# Designing a minibinder against a DNA repair methyltransferase

The target is methylated-DNA--[protein]-cysteine S-methyltransferase from Gammaproteobacteria.

Target sequence: MSDIDALPEFQAVCKLPFGWVAVATDGEAVNEIRIVQQRPASPASGTSLANKVCKALQHWFAGGDWPSDIPVNPAGTDYQKKVWRALQEISCGETRTYGELAGQLGSAPRAVGGACRRNPIPLLIPCHRVVAANGDGGFAGHTEGHWLDVKRWLLSHE

Starting minibinder: QSISKEEALELVKKAAKPIASFPGIGKSDVPEFVRNVKVVKVENEENFWLVTLEYKGKTLEIPFPK

Computed backbone of the complex, before any changes:
Amino acid sequence: MSDIDALPEFQAVCKLPFGWVAVATDGEAVNEIRIVQQRPASPASGTSLANKVCKALQHWFAGGDWPSDIPVNPAGTDYQKKVWRALQEISCGETRTYGELAGQLGSAPRAVGGACRRNPIPLLIPCHRVVAANGDGGFAGHTEGHWLDVKRWLLSHE
Amino acid sequence: QSISKEEALELVKKAAKPIASFPGIGKSDVPEFVRNVKVVKVENEENFWLVTLEYKGKTLEIPFPK
């Protein structure tokens, strides 16, 4: 049984240096990015938006600019969407702590952390730019190992 | 279109700064990475070239969009 078989309909898959990404769009906005370590099944047909997202991410990892102005439309609670919109305001090269973001939103750091962990569109909704006061925090649901190294790499090269 | 290993190596050298510190490579001095990195394989995917690098006994797959 594969996690890929349970995912929403994806329109593109592409390789990044740390794994594979699958991109789901409704044709006008990105709805989900799933990061996996094994190549997912290729979609029957892609869309120009999903292929554009994959190309932009691959370009960035090869030394290009961070992709901007890619529309996103994540599914979630009103609170989760509030947090995710605030994440999008964190510029490339900047970070916030969970406490700082919570203060901005009139919320609590643990609740902000929960919303960050449930981010359906990692990379484009930059949850990796939120850090713990005493370290990096987590990434993609992990607080150590490969994915945390990916987060550190992202932060050091933005 | 496919590219040669030599062409792929030039792409890698242009992107050496981010690549030299990737988790699979470790933290490396950029000039030393450029001098010692080798392209092992280039795969021609539909929308990107997938370049397999070797550096100090480690390998990493780097995509370059077409």

All structures and binding effects described here are inferred by computation, not observed in experiments.

## The binder loop near target Trp153

The first trial puts proline in place of binder Gly24. Should this mutation be adopted, the target is expected to be held more tightly. The starting design has no reliable placement on the target, whereas the variant does, although Pro24 makes no lasting contact itself. Proline restricts the backbone and may steady the loop in a useful shape. This variant becomes the running best.

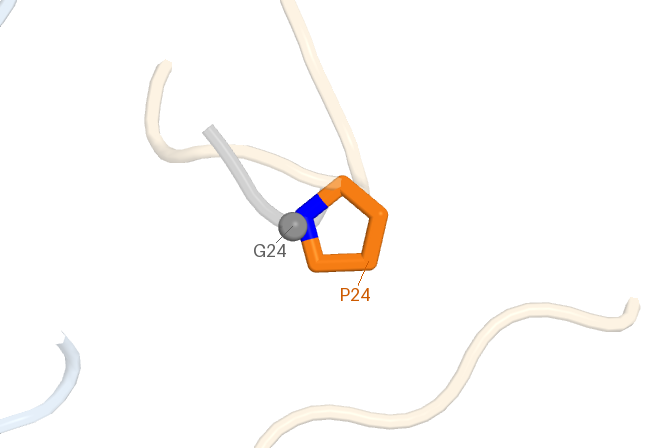
Proline in place of binder Gly24, with no target residue near enough to draw; close-ups show old side chains in gray, new ones in orange and target residues in blue. In every panel, a dashed line is a polar contact in that particular model; only those that persist from model to model count as bonds in the text.

When isoleucine is introduced in place of binder Pro23, the modelled complex is weaker. Pro23 rests against target Trp153, and with isoleucine the binder has no dependable position. Proline rings often sit well on aromatic faces, a fit that a branched chain may not reproduce. Pro23 stays.

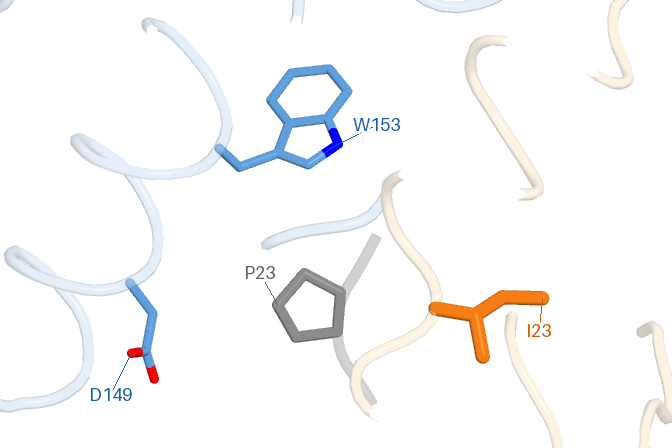
Isoleucine in place of binder Pro23, beside target Asp149 and Trp153.

Binding is next assessed with alanine in place of Pro23, and the variant is predicted to bind less strongly than the running best. Its placement is again uncertain. Since a small side chain also falls short, excess bulk is a less likely explanation than loss of the proline ring.

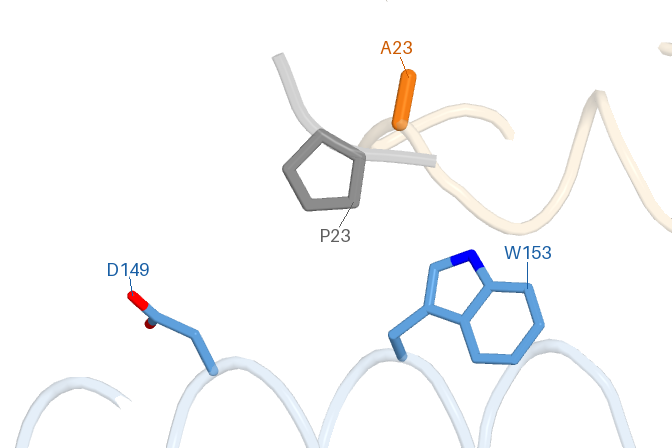
Alanine in place of binder Pro23, beside target Asp149 and Trp153.

Relative to the running best, arginine in place of binder Phe22 greatly weakens the computed association. Phe22 nestles among target Pro17, Phe18, Phe61 and Trp153, while the arginine variant finds no clear binding mode. This nonpolar patch probably offers a charged group little compensation for shedding water. Phe22 is retained.

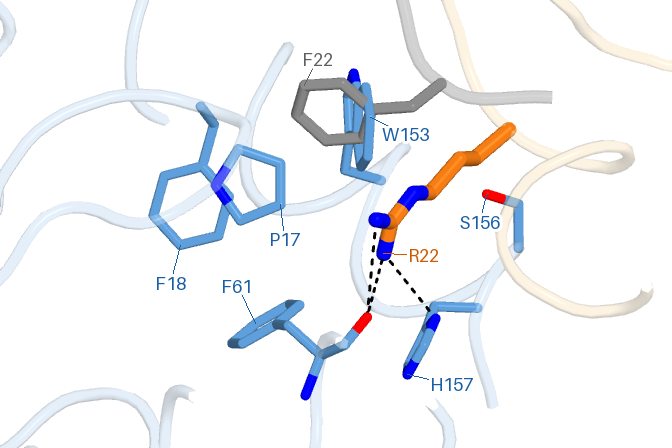
Arginine in place of binder Phe22, with target residues including Pro17, Phe18, Phe61 and Trp153.

## The rim of the target's aromatic patch

The next trial combines four binder mutations: alanine in place of Glu10, leucine in place of Ile25, glycine in place of Ser28 and glutamine in place of Ile62. Should they be adopted, the target is predicted to be held more tightly. Only position 62, in the third strand, steadily touches the target. There, isoleucine's packing against target Pro17 and Phe61 gives way to a hydrogen bond from glutamine to the Phe61 backbone.

Elsewhere, binder Pro23 gains contact with target Asp149 and binder Leu60 with target Pro17, while binder Phe48 leaves target Cys14. The hydrogen bond may contribute, but this trial cannot apportion credit. All four mutations are carried forward.

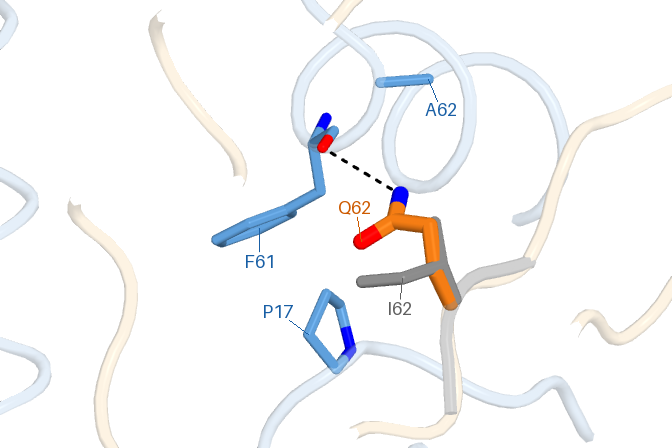
Glutamine in place of binder Ile62, beside target Pro17, Phe61 and Ala62.

When glutamate is introduced in place of Lys17, in the binder's first helix, the predicted complex is much weaker. Lys17 only grazes target His157, yet the variant cannot be placed reliably. Charge reversal may matter, but so slight a contact does not explain the size of the loss. Lys17 stays.

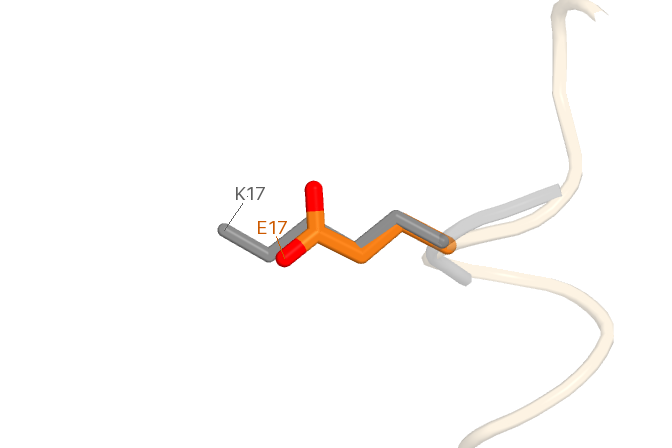
Glutamate in place of binder Lys17, overlaid on the earlier design's pose, with no target residue near enough to draw.

Assessed for binding, the variant with alanine in place of binder Pro31 is predicted to bind more strongly than the running best. Neither residue engages the target from this site in the second helix, although binder Pro18 now meets target Gly63. Alanine generally suits helices, so the benefit may come through the binder's own fold. Ala31 is kept.

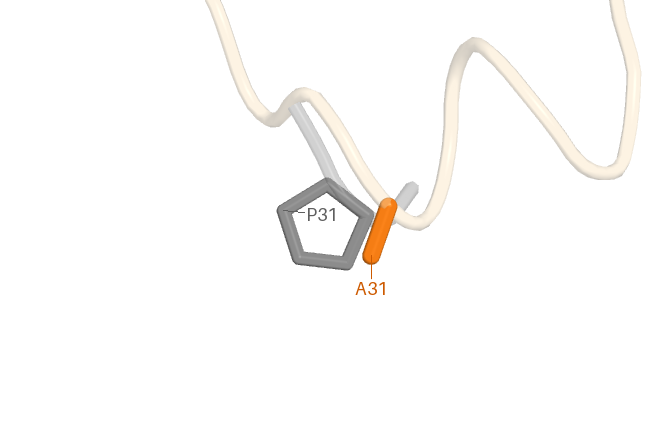
Alanine in place of binder Pro31, with no target residue near enough to draw.

Relative to the running best, lysine in place of binder Pro23 weakens the modelled association. Proline lies against target Asp149 and Trp153, whereas lysine merely brushes Trp153 and forms no salt bridge with the aspartate. Binder Pro18 also loses its backbone hydrogen bond to Trp153, and binder Phe22 parts from target Phe61. All three replacements suggest that Pro23 shapes the loop as well as touching the target, and it remains.

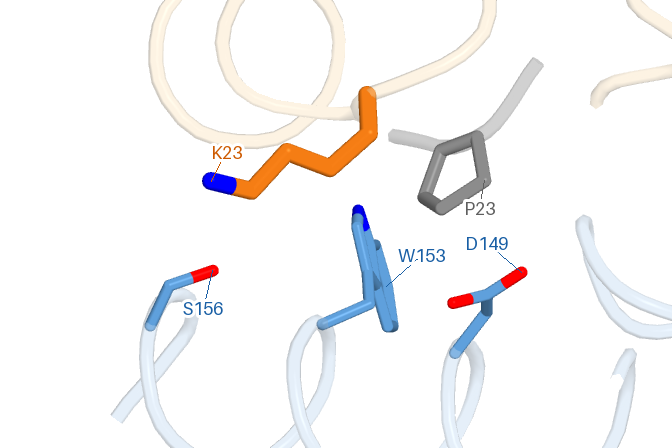
Lysine in place of binder Pro23, beside target Asp149, Trp153 and Ser156.

## The surface around target Lys15 and Pro17

Should glutamine be adopted in place of binder Pro63, the target is expected to be held far more weakly. From the third strand, Pro63 fits against target Lys15, Leu16, Pro17 and Gln58. With glutamine, no convincing arrangement emerges, perhaps because a flexible polar chain cannot mimic the compact ring. Pro63 stays.

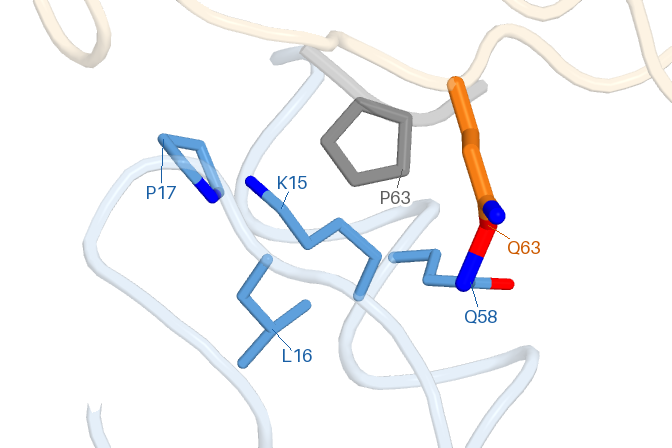
Glutamine in place of binder Pro63, among target Lys15, Leu16, Pro17 and Gln58.

When the binder receives aspartate in place of Asn47 and serine in place of Glu61, the computed complex is about as tight as before. Position 47 loses a glancing contact with target Asn51. Glu61 lies along target Lys15 and forms a salt bridge with it, while serine only skims target Lys15, Leu16 and Pro17. Binder Phe22 also loses contact with target Phe18. The salt bridge appears dispensable here, though the two mutations could offset each other. Neither is kept.

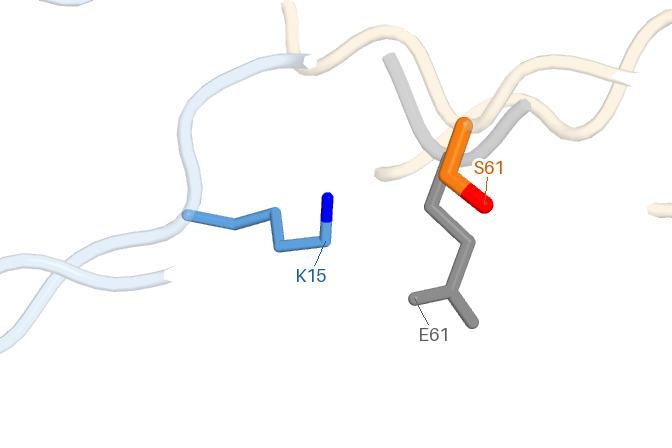
Serine in place of binder Glu61, beside target Lys15.

Binding is then assessed with leucine in place of binder Gln62, and the variant is predicted to bind far less strongly than the running best. Its placement becomes uncertain, and leucine's side chain cannot supply the hydrogen bond to the backbone of target Phe61. This single mutation supports a role for the amide, consistent with the earlier gain when glutamine replaced isoleucine.

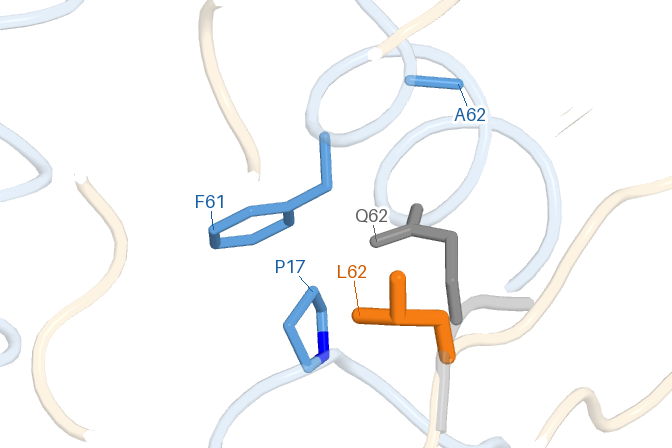
Leucine in place of binder Gln62, beside target Pro17, Phe61 and Ala62.

Relative to the running best, histidine in place of binder Pro63 sharply weakens the predicted association. Proline's fit between target Lys15, Leu16, Pro17 and Gln58 gives way to a poorly defined complex. Histidine's ring is larger, more polar and does not restrain the backbone, any of which could matter.

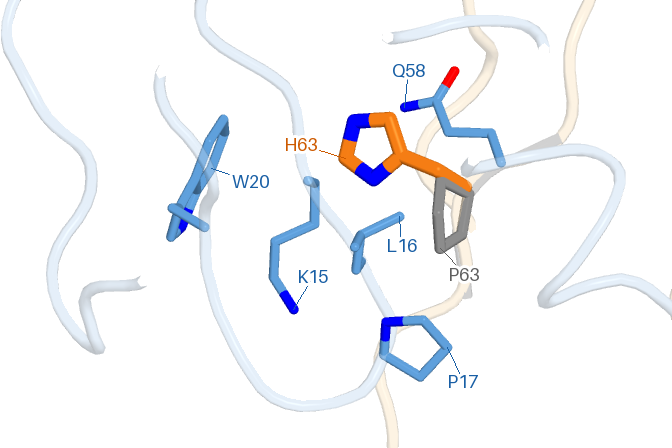
Histidine in place of binder Pro63, overlaid on the earlier design's pose, with target Lys15, Leu16, Pro17, Trp20 and Gln58.

Should isoleucine be adopted in place of binder Phe22, the modelled hold on the target is far weaker. Isoleucine still reaches target Trp153 but misses Pro17, Phe18 and Phe61. Taken with the arginine trial, this suggests that the site needs a side chain both nonpolar and broad enough to span the patch. Phe22 remains.

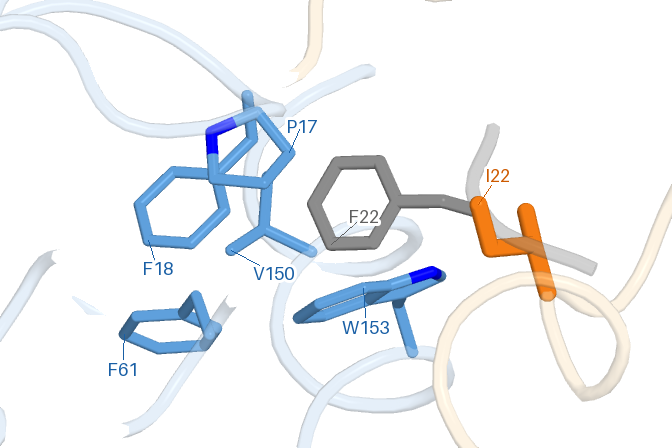
Isoleucine in place of binder Phe22, with target Pro17, Phe18, Phe61, Val150 and Trp153.

When the binder receives arginine in place of Lys17 and glutamate in place of Gln62, the predicted complex is much weaker. The original residues brush target His157 and bond to the target Phe61 backbone, respectively, while the variant has no settled position. Charged glutamate lacks glutamine's hydrogen bond donor, a plausible cause, but arginine's effect cannot be separated out. Both are discarded.

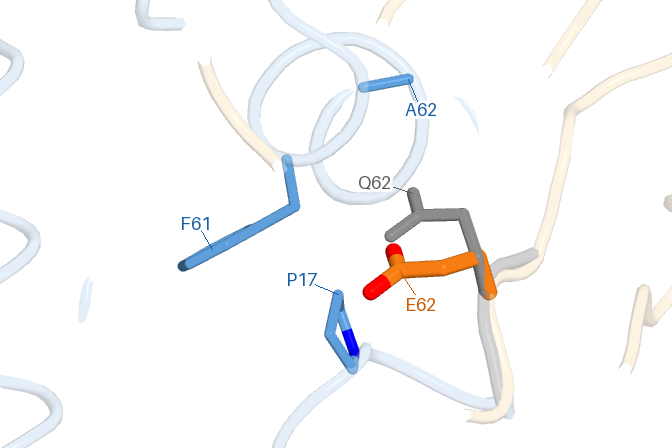
Glutamate in place of binder Gln62, overlaid on the earlier design's pose, with target Pro17, Phe61 and Ala62.

## The binder's helices and third strand

The next binder assessed has arginine in place of Ala15, lysine in place of Ser21, aspartate in place of Glu32 and glycine in place of Pro63. It is predicted to bind far less strongly than the running best, and no trustworthy placement is found. Beforehand, Ala15 grazes target Ala62, Ser21 hydrogen bonds to target Trp153 and His157, Glu32 has no stable contact, and Pro63 occupies its site by target Pro17. Losing the serine's bonds or the proline's packing could each be costly, but no mutation is isolated and none is kept.

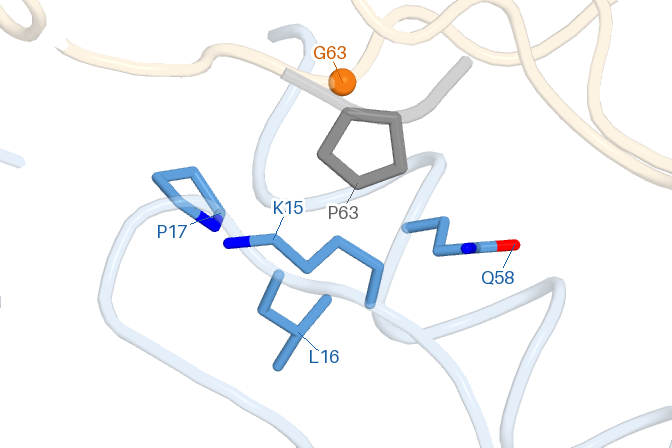
Glycine in place of binder Pro63, among target Lys15, Leu16, Pro17 and Gln58.

Relative to the running best, lysine in place of binder Leu60 greatly weakens the computed association. Leucine presses against target Pro17, which lysine hardly reaches, and binder Pro18 loses contact with target Gly63. A charge is probably unwelcome beside this nonpolar surface. Leu60 stays.

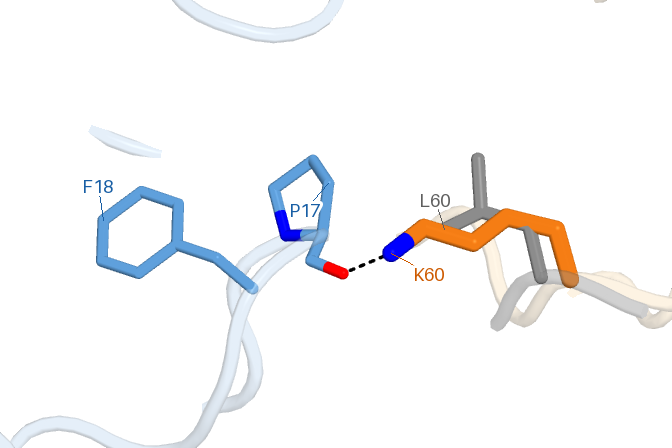
Lysine in place of binder Leu60, beside target Pro17 and Phe18.

Should the binder adopt glutamate in place of Pro18, arginine in place of Glu45, phenylalanine in place of Asn47 and arginine in place of Pro65, the target is expected to be held far more weakly. In the running best, Pro18 meets target Gly63 and Trp153, Glu45 forms a salt bridge with target Arg39, Asn47 skims target Asn51, and Pro65 lies against target Lys55, Gln58 and His59. The variant has no clear binding mode. Lost proline packing and repulsion from Arg39 are possible causes that this trial cannot distinguish. The set is dropped.

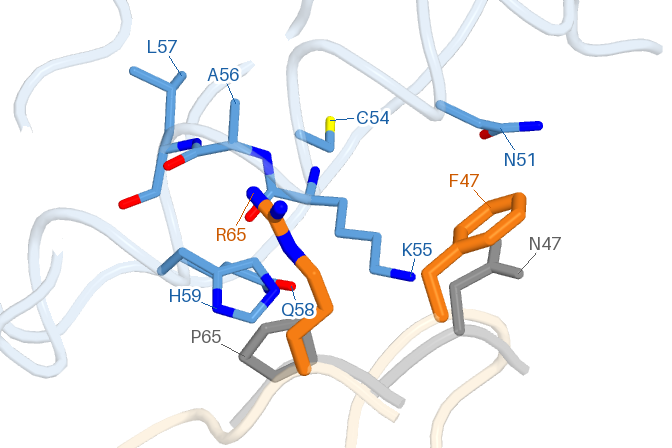
Arginine in place of binder Pro65 and phenylalanine in place of binder Asn47, overlaid on the earlier design's pose, with target residues including Asn51, Lys55, Gln58 and His59.

When the binder's second helix receives aspartate in place of Glu32 and lysine in place of Arg35, the modelled complex is tighter. Both mutations preserve charge, and neither position steadily touches the target before or after, so the contacts do not explain the gain. Both are carried forward.

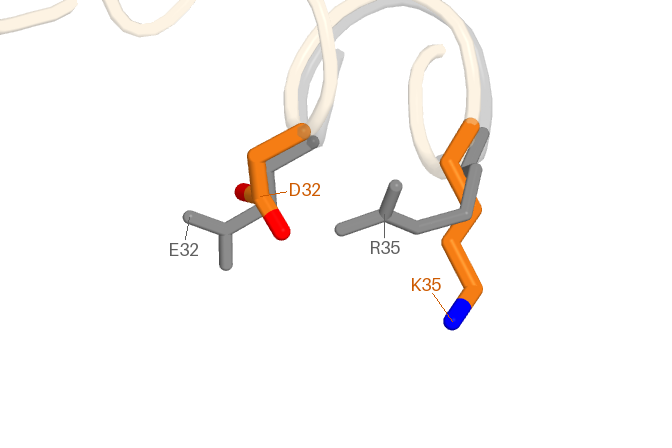
Aspartate in place of binder Glu32 and lysine in place of binder Arg35, with no target residue near enough to draw.

## The whole interface

This last variant is the best overall and is predicted to bind far better than the start. It carries Ala10, Pro24, Leu25, Gly28, Ala31, Asp32, Lys35 and Gln62.

Final sequence: QSISKEEALALVKKAAKPIASFPPLGKGDVADFVKNVKVVKVENEENFWLVTLEYKGKTLEQPFPK

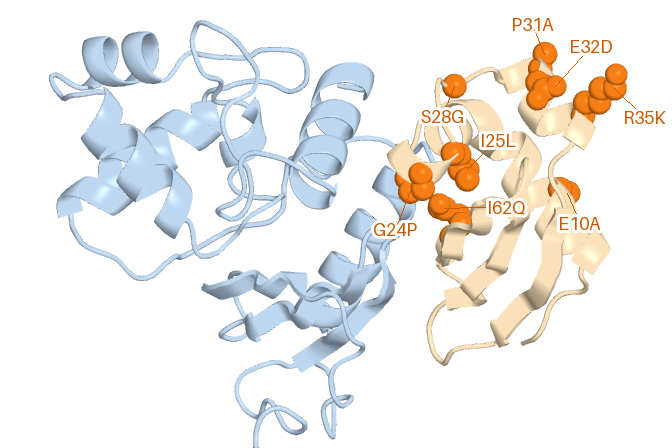
The final complex, with the target in pale blue, the binder in pale orange and side chains that differ from the start as orange spheres.

The predictions favor a binder with a broad aromatic ring at position 22, against target Pro17 and Trp153, followed by prolines at 23 and 24. Along the binder's third strand, they favor nonpolar Leu60 against target Pro17, an amide at 62 for the backbone of target Phe61, and compact Pro63 between target Lys15, Leu16, Pro17 and Gln58.

Other modelled contacts are never tested singly. These include binder Pro18 with target Trp153, binder Ser21 with target His157, binder Glu45 with target Arg39, and binder Pro65 with the target helix around Gln58. The salt bridge from binder Glu61 seems less important.

The predictions argue against a positive charge at binder position 22 or 60, a smaller aliphatic chain at 22, glutamate at 17, leucine at 62, and replacing Pro23 or Pro63. They also reward changes without direct contact, such as Pro24 and Ala31, which may help hold the contacting side chains in position.